The target is peptide chain release factor N(5)-glutamine methyltransferase from Actinomycetota, or possibly one domain of it. The site spans helices, strands and loops, mixing hydrophobic patches with polar and charged side chains.

The target sequence: MRSAGIDRPVAVDLGTGSGAIGLSIAVEVERAEVWITDASADALVVARSNLTGIGRAATRVQVAEGSWFEALPEDLVGAVDVIVSNPPYVALSDEVEDIVREWEPQSALFAGEDGLDDIRMILEDAPAWLRPGGVLILEMDPGQLETASELARSFGFVGIETHADLAGRDRALIVRRAS

The starting design, a 67-residue minibinder: MVFKKFFKKVKSPTLRQAIIEQLEEKAKVYGDEYEIEITDDISQEDLSKVFEKFFGSLLSIIKEVLN

Modelled complex:
């Protein structure tokens, strides 16, 4: 059996940026319905421009603005086959962070675990959106993979694997929602 | 090539530029371990190679899951 029966899979690219990943899925997987999301309106201007460049595959792409899962319509709850995200490895370096730390030093808002807070939130919330057996794929810094794997396990994910990029560096965490 | 169909589309100047910029940002985040320089006049072949180095295993996994 060459294909086990996902006829019209639903894929979500969270934090899509320019749209490169989500658009590539839409082009390379002809059956896929693809949601590309970002909290940044500026990023989505770029992504929408890029959508016009992929031809007929664009008809299978939905663009939504919002913070992570807040961007998705409720009818996707429990229905998503694949969620992919490469959350930005963002250091909070503007003067707002410095002011808050100086005035509220115990604040967890700027815990210095850049990108890990996003990874944790995605791992915590994704199971509600995935269908049983659905997959979450996260790219991240190789140094974060062990901690992210432990977090995934703690949120009830199964089939936890790490995968290397084509240069041989472990860079992706693949986890499944339990059946 | 995992992205064969997609890179037929990347000939659009705006999509091409967006991909170049994304790859430059990934190179900053993950260090400069890839030996291909990313410039605005990078060839389609070299751009495809860099894109595949960053995203090839990801798309391969996605194709496997969705098939």
């Amino acid at each position: 059996m060459r294909s086990a029966g996902i006829d019209r899979p639903v894929a979500v690219d969270l934090g899509t940026g320019s749209g490169a990943i989500g658009l590539s899925i839409a082009v390379e997987v002809e059956r896929a319905e693809v949601w590309i999301t970002d909290a940044s309106a500026d990023a989505l201007v770029v992504a929408r421009s890029n959508l016009t460049g992929i031809g007929r595959a664009a008809t299978r792409v939905q663009v939504a603005e919002g913070s992570w899962f807040e961007a998705l319509p409720e009818d996707l709850v429990g229905a998503v086959d694949v969620i992919v995200s490469n959350p930005p490895y963002v250091a909070l370096s503007d003067e707002v962070e410095d002011i808050v730390r100086e005035w509220e030093p115990q604040s967890a808002l700027f815990a210095g675990e850049d990108g890990l807070d996003d990874i944790r939130m995605i791992l915590e919330d994704a199971p509600a959106w995935l269908r049983p057996g659905g997959v979450l794929i996260l790219e991240m810094d190789p140094g974060q993979l062990e901690t992210a794997s432990e977090l995934a396990r703690s949120f009830g994910f199964v089939g936890i694997e790490t995968h290397a990029d084509l240069a041989g560096r472990d860079r992706a965490l693949i986890v499944r929602r339990a059946s | 090539m995992v992205f064969k169909k997609f890179f037929k589309k990347v000939k659009s100047p705006t999509l091409r530029q967006a991909i170049i910029e994304q790859l430059e940002e990934k190179a900053k985040v993950y260090g400069d371990e890839y030996e291909i320089e990313i410039t605005d006049d990078i060839s389609q072949e070299d751009l495809s190679k860099v894109f595949e180095k960053f995203f090839g295993s990801l798309l391969s996994i996605i194709k496997e899951v969705l098939n």

Every structure and binding effect here comes from computation, and none from measurement. Each mutant is built on, and compared with, the best design so far, called the parent.

Leu58, in the binder's second helix, rests against target Ile21, Val84, Ile137 and Glu139. Does L58Q make the binder stickier? Yes, it is predicted to be far stickier, and this mutant becomes the parent. Gln58 stays against target Ile137 and adds a hydrogen bond to Asn86. The pocket is partly polar, so an amide probably suits it better than a purely hydrocarbon side chain.

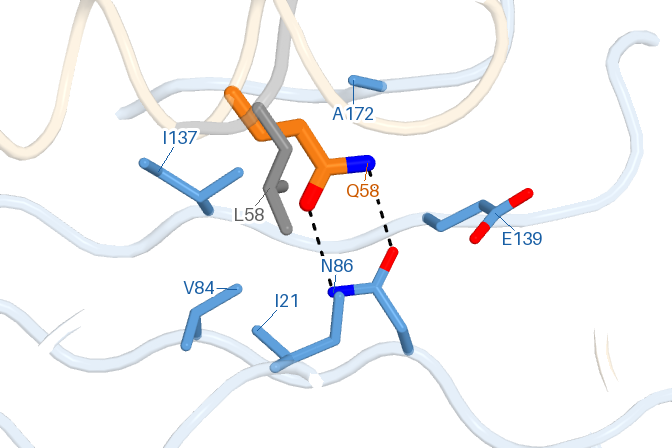
L58Q among target Ile21, Asn86, Ile137 and Glu139, with the old side chain gray, the new one orange and target residues blue. These views use one predicted model apiece and draw its polar contacts as dashes; the text goes by what most predictions agree on, which may be fewer bonds.

Lys28, in the binder's first helix, makes no lasting contact with the target. K28S: keep or toss? Either would do, since predicted binding hardly moves, and the parent stays. Ser28 makes no lasting contact either, which likely explains the indifference.

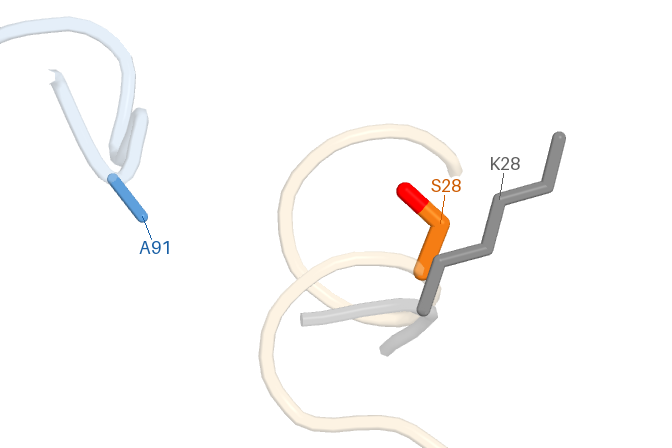
K28S, shown with target Ala91.

Binder Lys9 touches target Val27, and binder Lys53 meets target Leu166 through packing and a backbone hydrogen bond. The binder's Ala18 only grazes target Ser18 and Asn50, as its Phe54 does target Asp165. Should K9L+A18S+K53E+F54Y go into affinity maturation? Yes, modelled binding improves, and all four are carried forward.

Leu9 lies against target Val27 and Ile54, while binder Ser18 hydrogen-bonds to target Asn50. Glu53 keeps the backbone bond, touches target Ala167 and forms a salt bridge with Arg169. Binder Tyr54 makes only glancing contact. The added packing and polar pairing could both help, but this mutant cannot separate them.

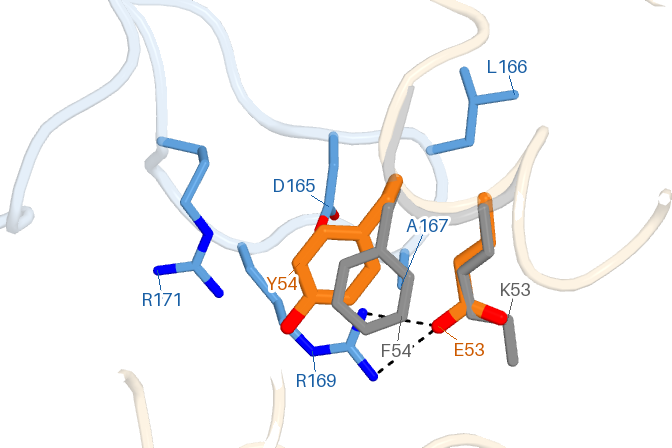
K53E+F54Y beside target Asp165, Leu166, Ala167, Arg169 and Arg171.

At the binder's C-terminal end, Val65 touches target Val82 and Val135, and Leu66 touches target Pro9, Val29, Asp81 and Val82. How does K28I+Q58T+V65S+L66F fare, which also replaces the noncontacting Lys28 and the glutamine bonded to target Asn86? Predicted binding is impaired, so the parent stays. Thr58 loses that bond, and Ser65 gives up its hydrophobic packing, making a backbone hydrogen bond to target Arg131 instead. Either loss might outweigh the extra contact that Phe66 makes with target Ala32.

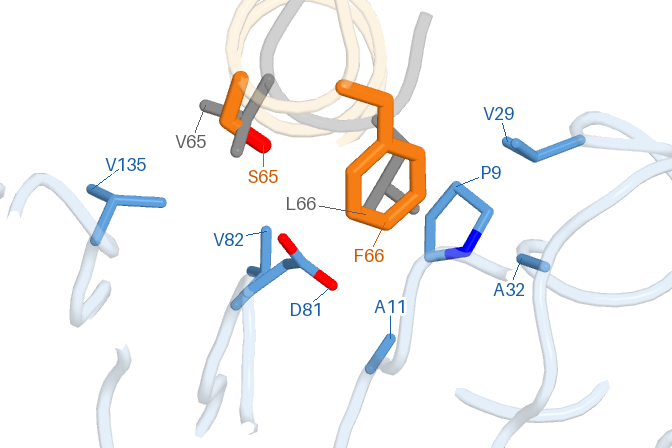
V65S+L66F near target Pro9, Val29, Ala32, Val82 and Val135.

Leu9, in the binder's N-terminal loop, sits on target Val27 and Ile54. Does the L9I mutant bind more tightly than the parent? No, computed binding is essentially unchanged, and leucine remains. Ile9 touches the same residues, suggesting that this patch is not fussy about where a side chain branches.

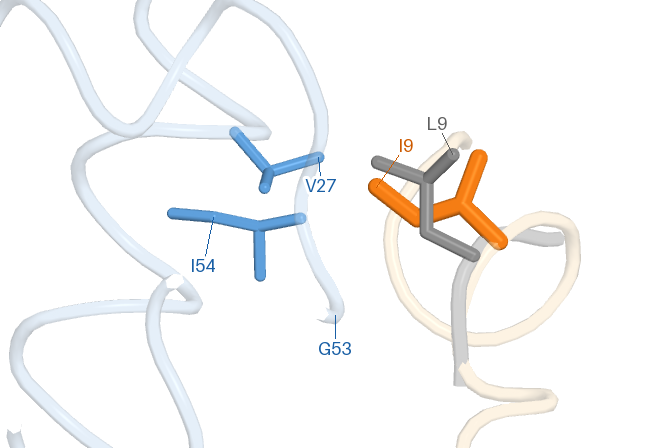
L9I next to target Val27, Gly53 and Ile54.

Binder Val2 brushes target Glu28, and binder Ser48 has no regular partner. Leu9 covers target Val27 and Ile54, while Tyr54 skims target Asp165, Arg169 and Arg171. Does V2P+L9K+S48R+Y54F give better affinity? No, predicted affinity is about equal, and the parent is retained.

Lys9 reaches the same patch as leucine, presumably with its hydrocarbon stem, and the other new residues make no steady contact. Two of the four mutations adopted together are undone here at no apparent cost. That points toward A18S or K53E as the source of the earlier gain, without isolating either.

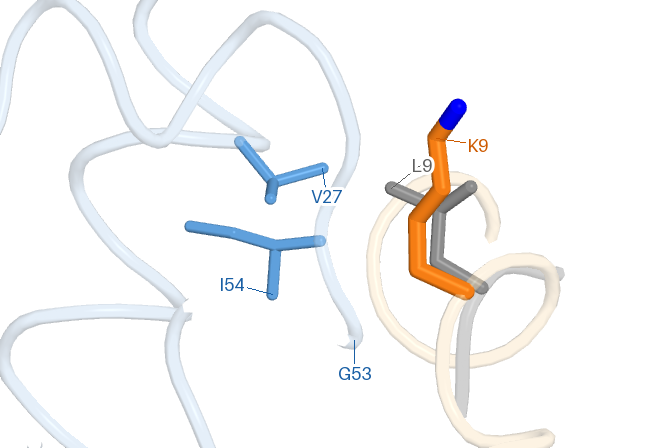
L9K next to target Val27, Gly53 and Ile54.

Binder Lys5 contacts target Glu28 and Glu30, and Phe6 nestles among target Leu23, Ser24, Val27, Glu28 and Ile54. Binder Tyr30 hydrogen-bonds to target Glu139 amid Tyr89, Met140, Pro142 and Arg171, while binder Phe51 covers target Ala20 and Ile21. Does K5L+F6L+Y30R+F51L make the binder stickier? No, it is predicted to be far less sticky and is dropped. No reliable bound arrangement emerges, so there are no new contacts to read. Removing three aromatic rings at once is a plausible cause, though no single mutation can be blamed.

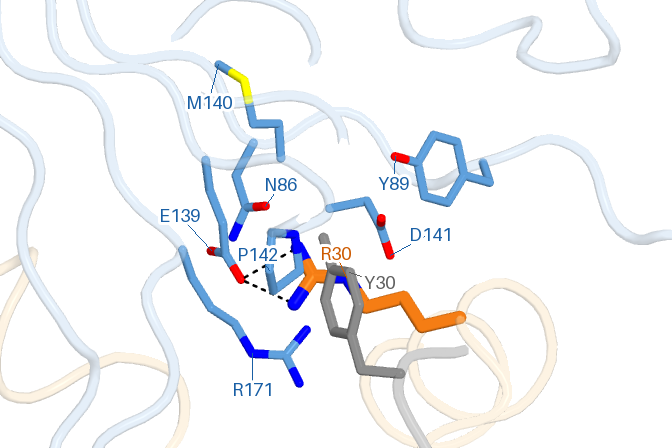
Y30R with target Tyr89, Glu139, Met140, Pro142 and Arg171.

Lys26, in the binder's first helix, leans on target Glu139 and forms a salt bridge with it. K26N: keep or toss? Either, as modelled binding is about the same, and lysine stays. Asn26 scarcely reaches target Glu139, but binder Tyr30 picks up a hydrogen bond to target Asn86. The salt bridge seems dispensable here, perhaps because nearby polar contacts compensate.

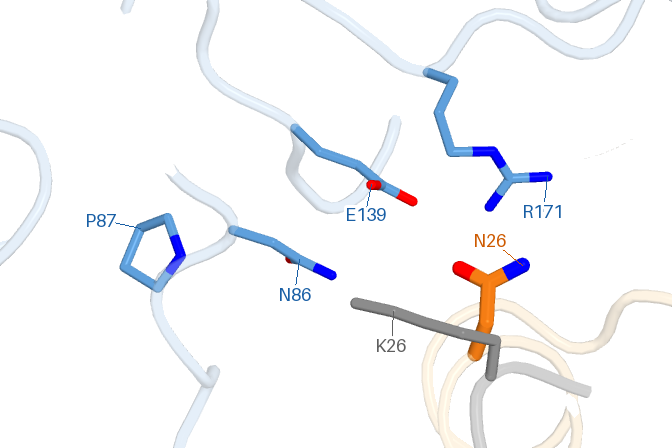
K26N near target Asn86, Pro87, Glu139 and Arg171.

Binder Leu15 touches target Asn50, and Tyr30 bonds to target Glu139. The backbone of binder Glu33 bonds to target Arg169, and Phe55 rests on target Ile21 and Asn86. Should L15S+Y30E+E33Y+F55M go into affinity maturation? No, it is predicted to undermine binding severely, and the parent stands. The mutant cannot be placed on the target with confidence. Glu30 may be repelled by target Glu139, and Ser15 and Met55 may pack less well, but these are guesses from chemistry.

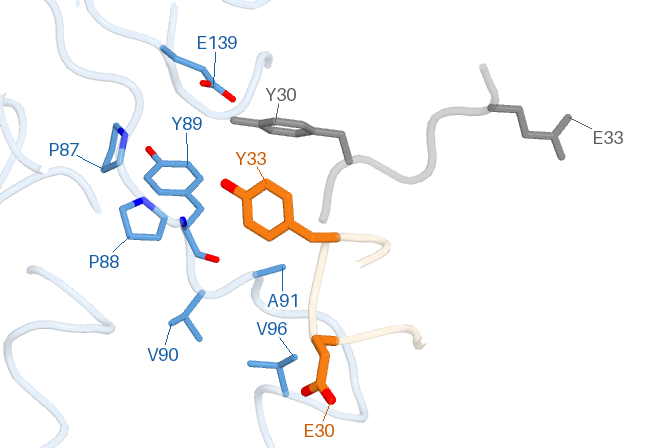
Y30E+E33Y laid onto the parent's pose, with target Pro87, Pro88, Tyr89 and Glu139.

Gln22, in the binder's first helix, makes only light contact with target Ser18, Ala20 and Ile21. What is the binding outcome of Q22L? Predicted binding improves, and this mutant becomes the parent. Leu22 settles against target Ile21, a hydrophobic neighbour that probably favors leucine over an amide. Nearby contacts adjust too: binder Phe51 trades target Ala20 for Ser24, and binder Phe55 trades target Asn86 for Ile25.

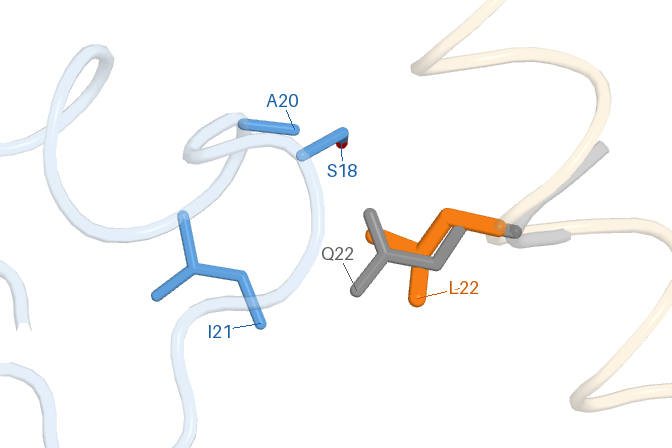
Q22L beside target Ser18, Ala20 and Ile21.

Binder Phe6 lies among target Leu23, Ser24, Val27, Glu28 and Ile54, with its backbone hydrogen-bonded to Glu28. Does the F6Q mutant bind more tightly? No, computed binding is far weaker, so phenylalanine stays. Gln6 finds no steady partner, the pose shifts, and binder Phe3 and Lys4 lose their contacts with target Glu28. The ring appears to anchor the whole loop on a largely hydrophobic patch, where a polar amide is a poor substitute.

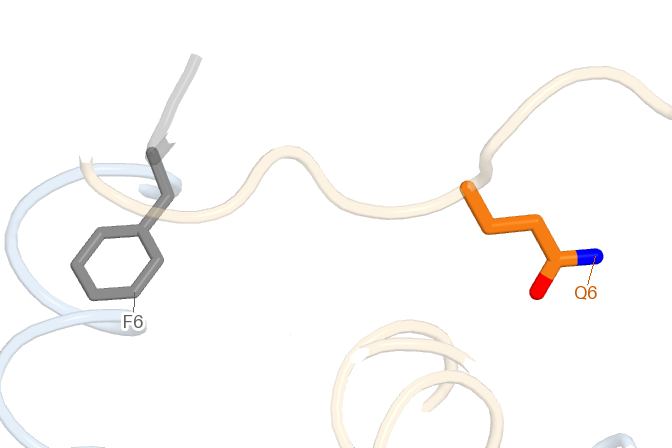
F6Q, with the parent laid onto the mutant's pose.

In this parent, binder Lys26 hydrogen-bonds to the backbone of target Asn86 and Pro87, besides pairing with Glu139. Does K26I give better affinity? No, predicted affinity is poorer, and the mutation is left behind. Ile26 merely grazes target Arg171, and binder Tyr54 loses a hydrogen bond to target Glu139. Since asparagine is tolerated in the previous parent, the likely need is for polarity more than for positive charge.

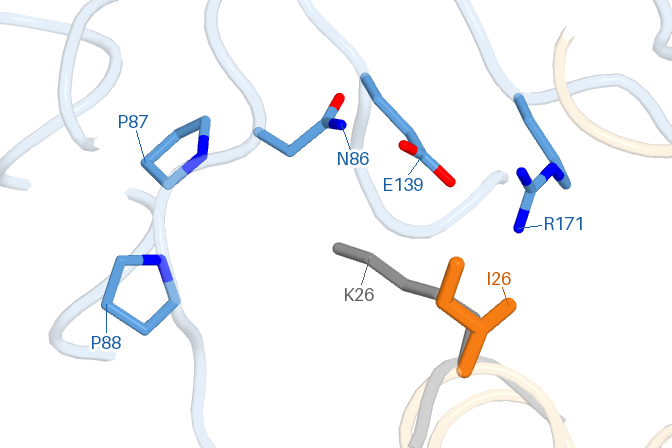
K26I near target Asn86, Pro87, Pro88, Glu139 and Arg171.

Binder Lys4 and Phe6 both bond through their backbones to target Glu28, with the ring seated in its patch. Binder Ile19 brushes target Ala20, and Tyr54 bonds to target Glu139. Does K4A+F6Y+I19R+Y54F make the binder stickier? No, it is expected to be far less sticky, and the parent is kept.

Ala4 loses contact and Tyr6 only skims target Glu28, although Arg19 bonds to target Ser24 and Phe54 lies against target Ile21, Glu139 and Arg171. The loop seems to come loose, perhaps because its patch cannot accommodate tyrosine's hydroxyl, but the other mutations may contribute.

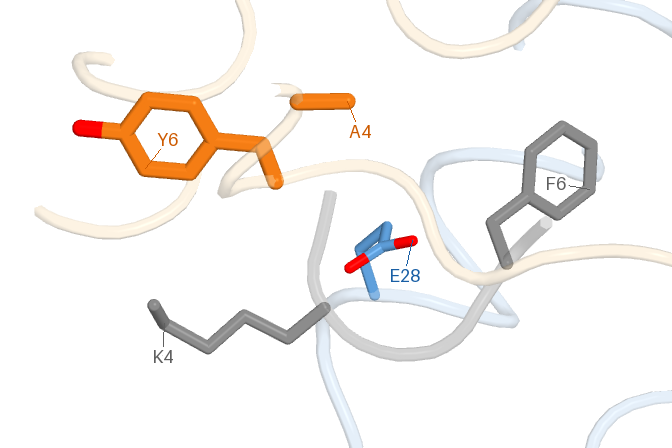
K4A+F6Y near target Glu28, with the parent laid onto the mutant's pose.

Phe51, in the binder's second helix, rests on target Ser24. F51I: keep or toss? Toss, because modelled binding worsens sharply. Ile51 has no lasting contact, and binder Lys26 loses its bonds to the backbone of target Asn86 and Pro87. A shorter, branched side chain probably cannot span the gap that the ring fills, though the ring's modest contact hardly explains so large an effect.

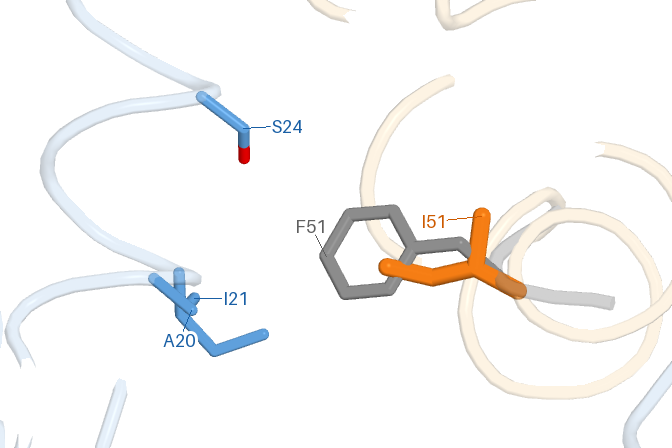
F51I beside target Ala20, Ile21 and Ser24.

Binder Lys5 bonds to target Glu28 and Glu30, next to the patch that Phe6 fills. Binder Ser57 bonds to the backbone of target Ala164 and touches Leu166, while binder Val65 sits on target Val82 and Val135. Should K5R+F6S+S57W+V65L go into affinity maturation? No, it is predicted to weaken binding and is set aside.

Arg5 and Ser6 scarcely reach target Glu28, and Leu65 keeps valine's partners. Trp57 spreads over target Ile137, His163, Ala172 and Ile174. That new packing may partly offset the loss of binder Phe6, but S57W is not tested alone.

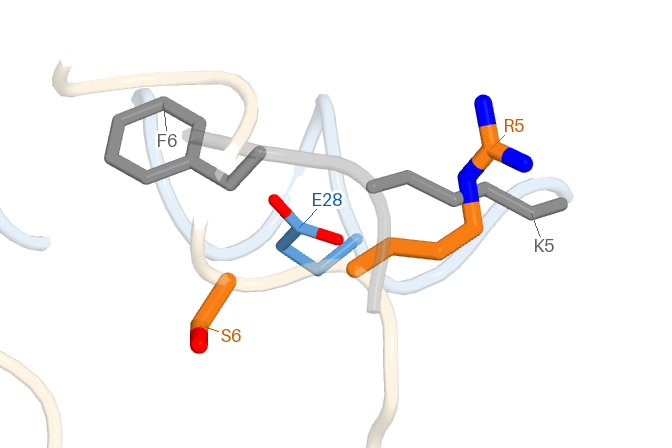
K5R+F6S near target Glu28, with the parent laid onto the mutant's pose.

The best design of the series carries K9L+A18S+Q22L+K53E+F54Y+L58Q. It is predicted to bind far better than the start, with a confidently modelled interface.

Its sequence: MVFKKFFKLVKSPTLRQSIIELLEEKAKVYGDEYEIEITDDISQEDLSKVFEEYFGSQLSIIKEVLN

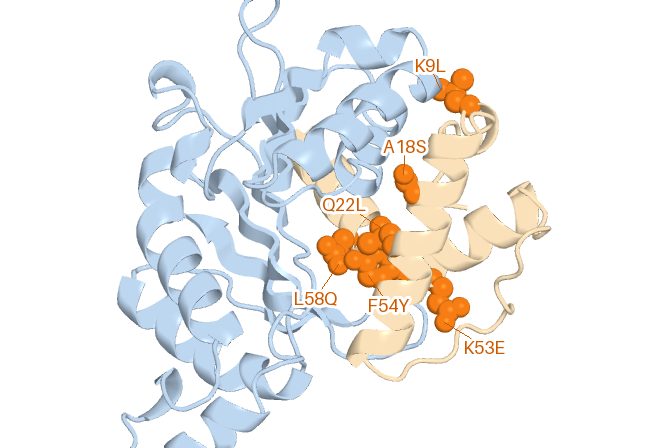
The final complex, with the target pale blue, the binder pale orange and side chains that differ from the start as orange spheres.

For this target, the predictions favor phenylalanine at binder position 6, on the patch around target Leu23, Val27 and Ile54, and at position 51, against target Ser24. They also favor leucine at binder position 22, facing target Ile21. Around target Asn86 and Glu139, they prefer side chains that can hydrogen-bond: glutamine at binder position 58 and a polar residue such as lysine or asparagine at 26.

Evidence from combined mutations is less direct, but it supports keeping the binder's Tyr30 and a hydrophobic residue at 65, along with Ser18 facing target Asn50 and Glu53 facing target Arg169. Binder positions 9 and 28 look tolerant. The changes to avoid are replacing the rings at 6 or 51, and putting a purely hydrophobic side chain at 26 or 58, where the target offers polar partners.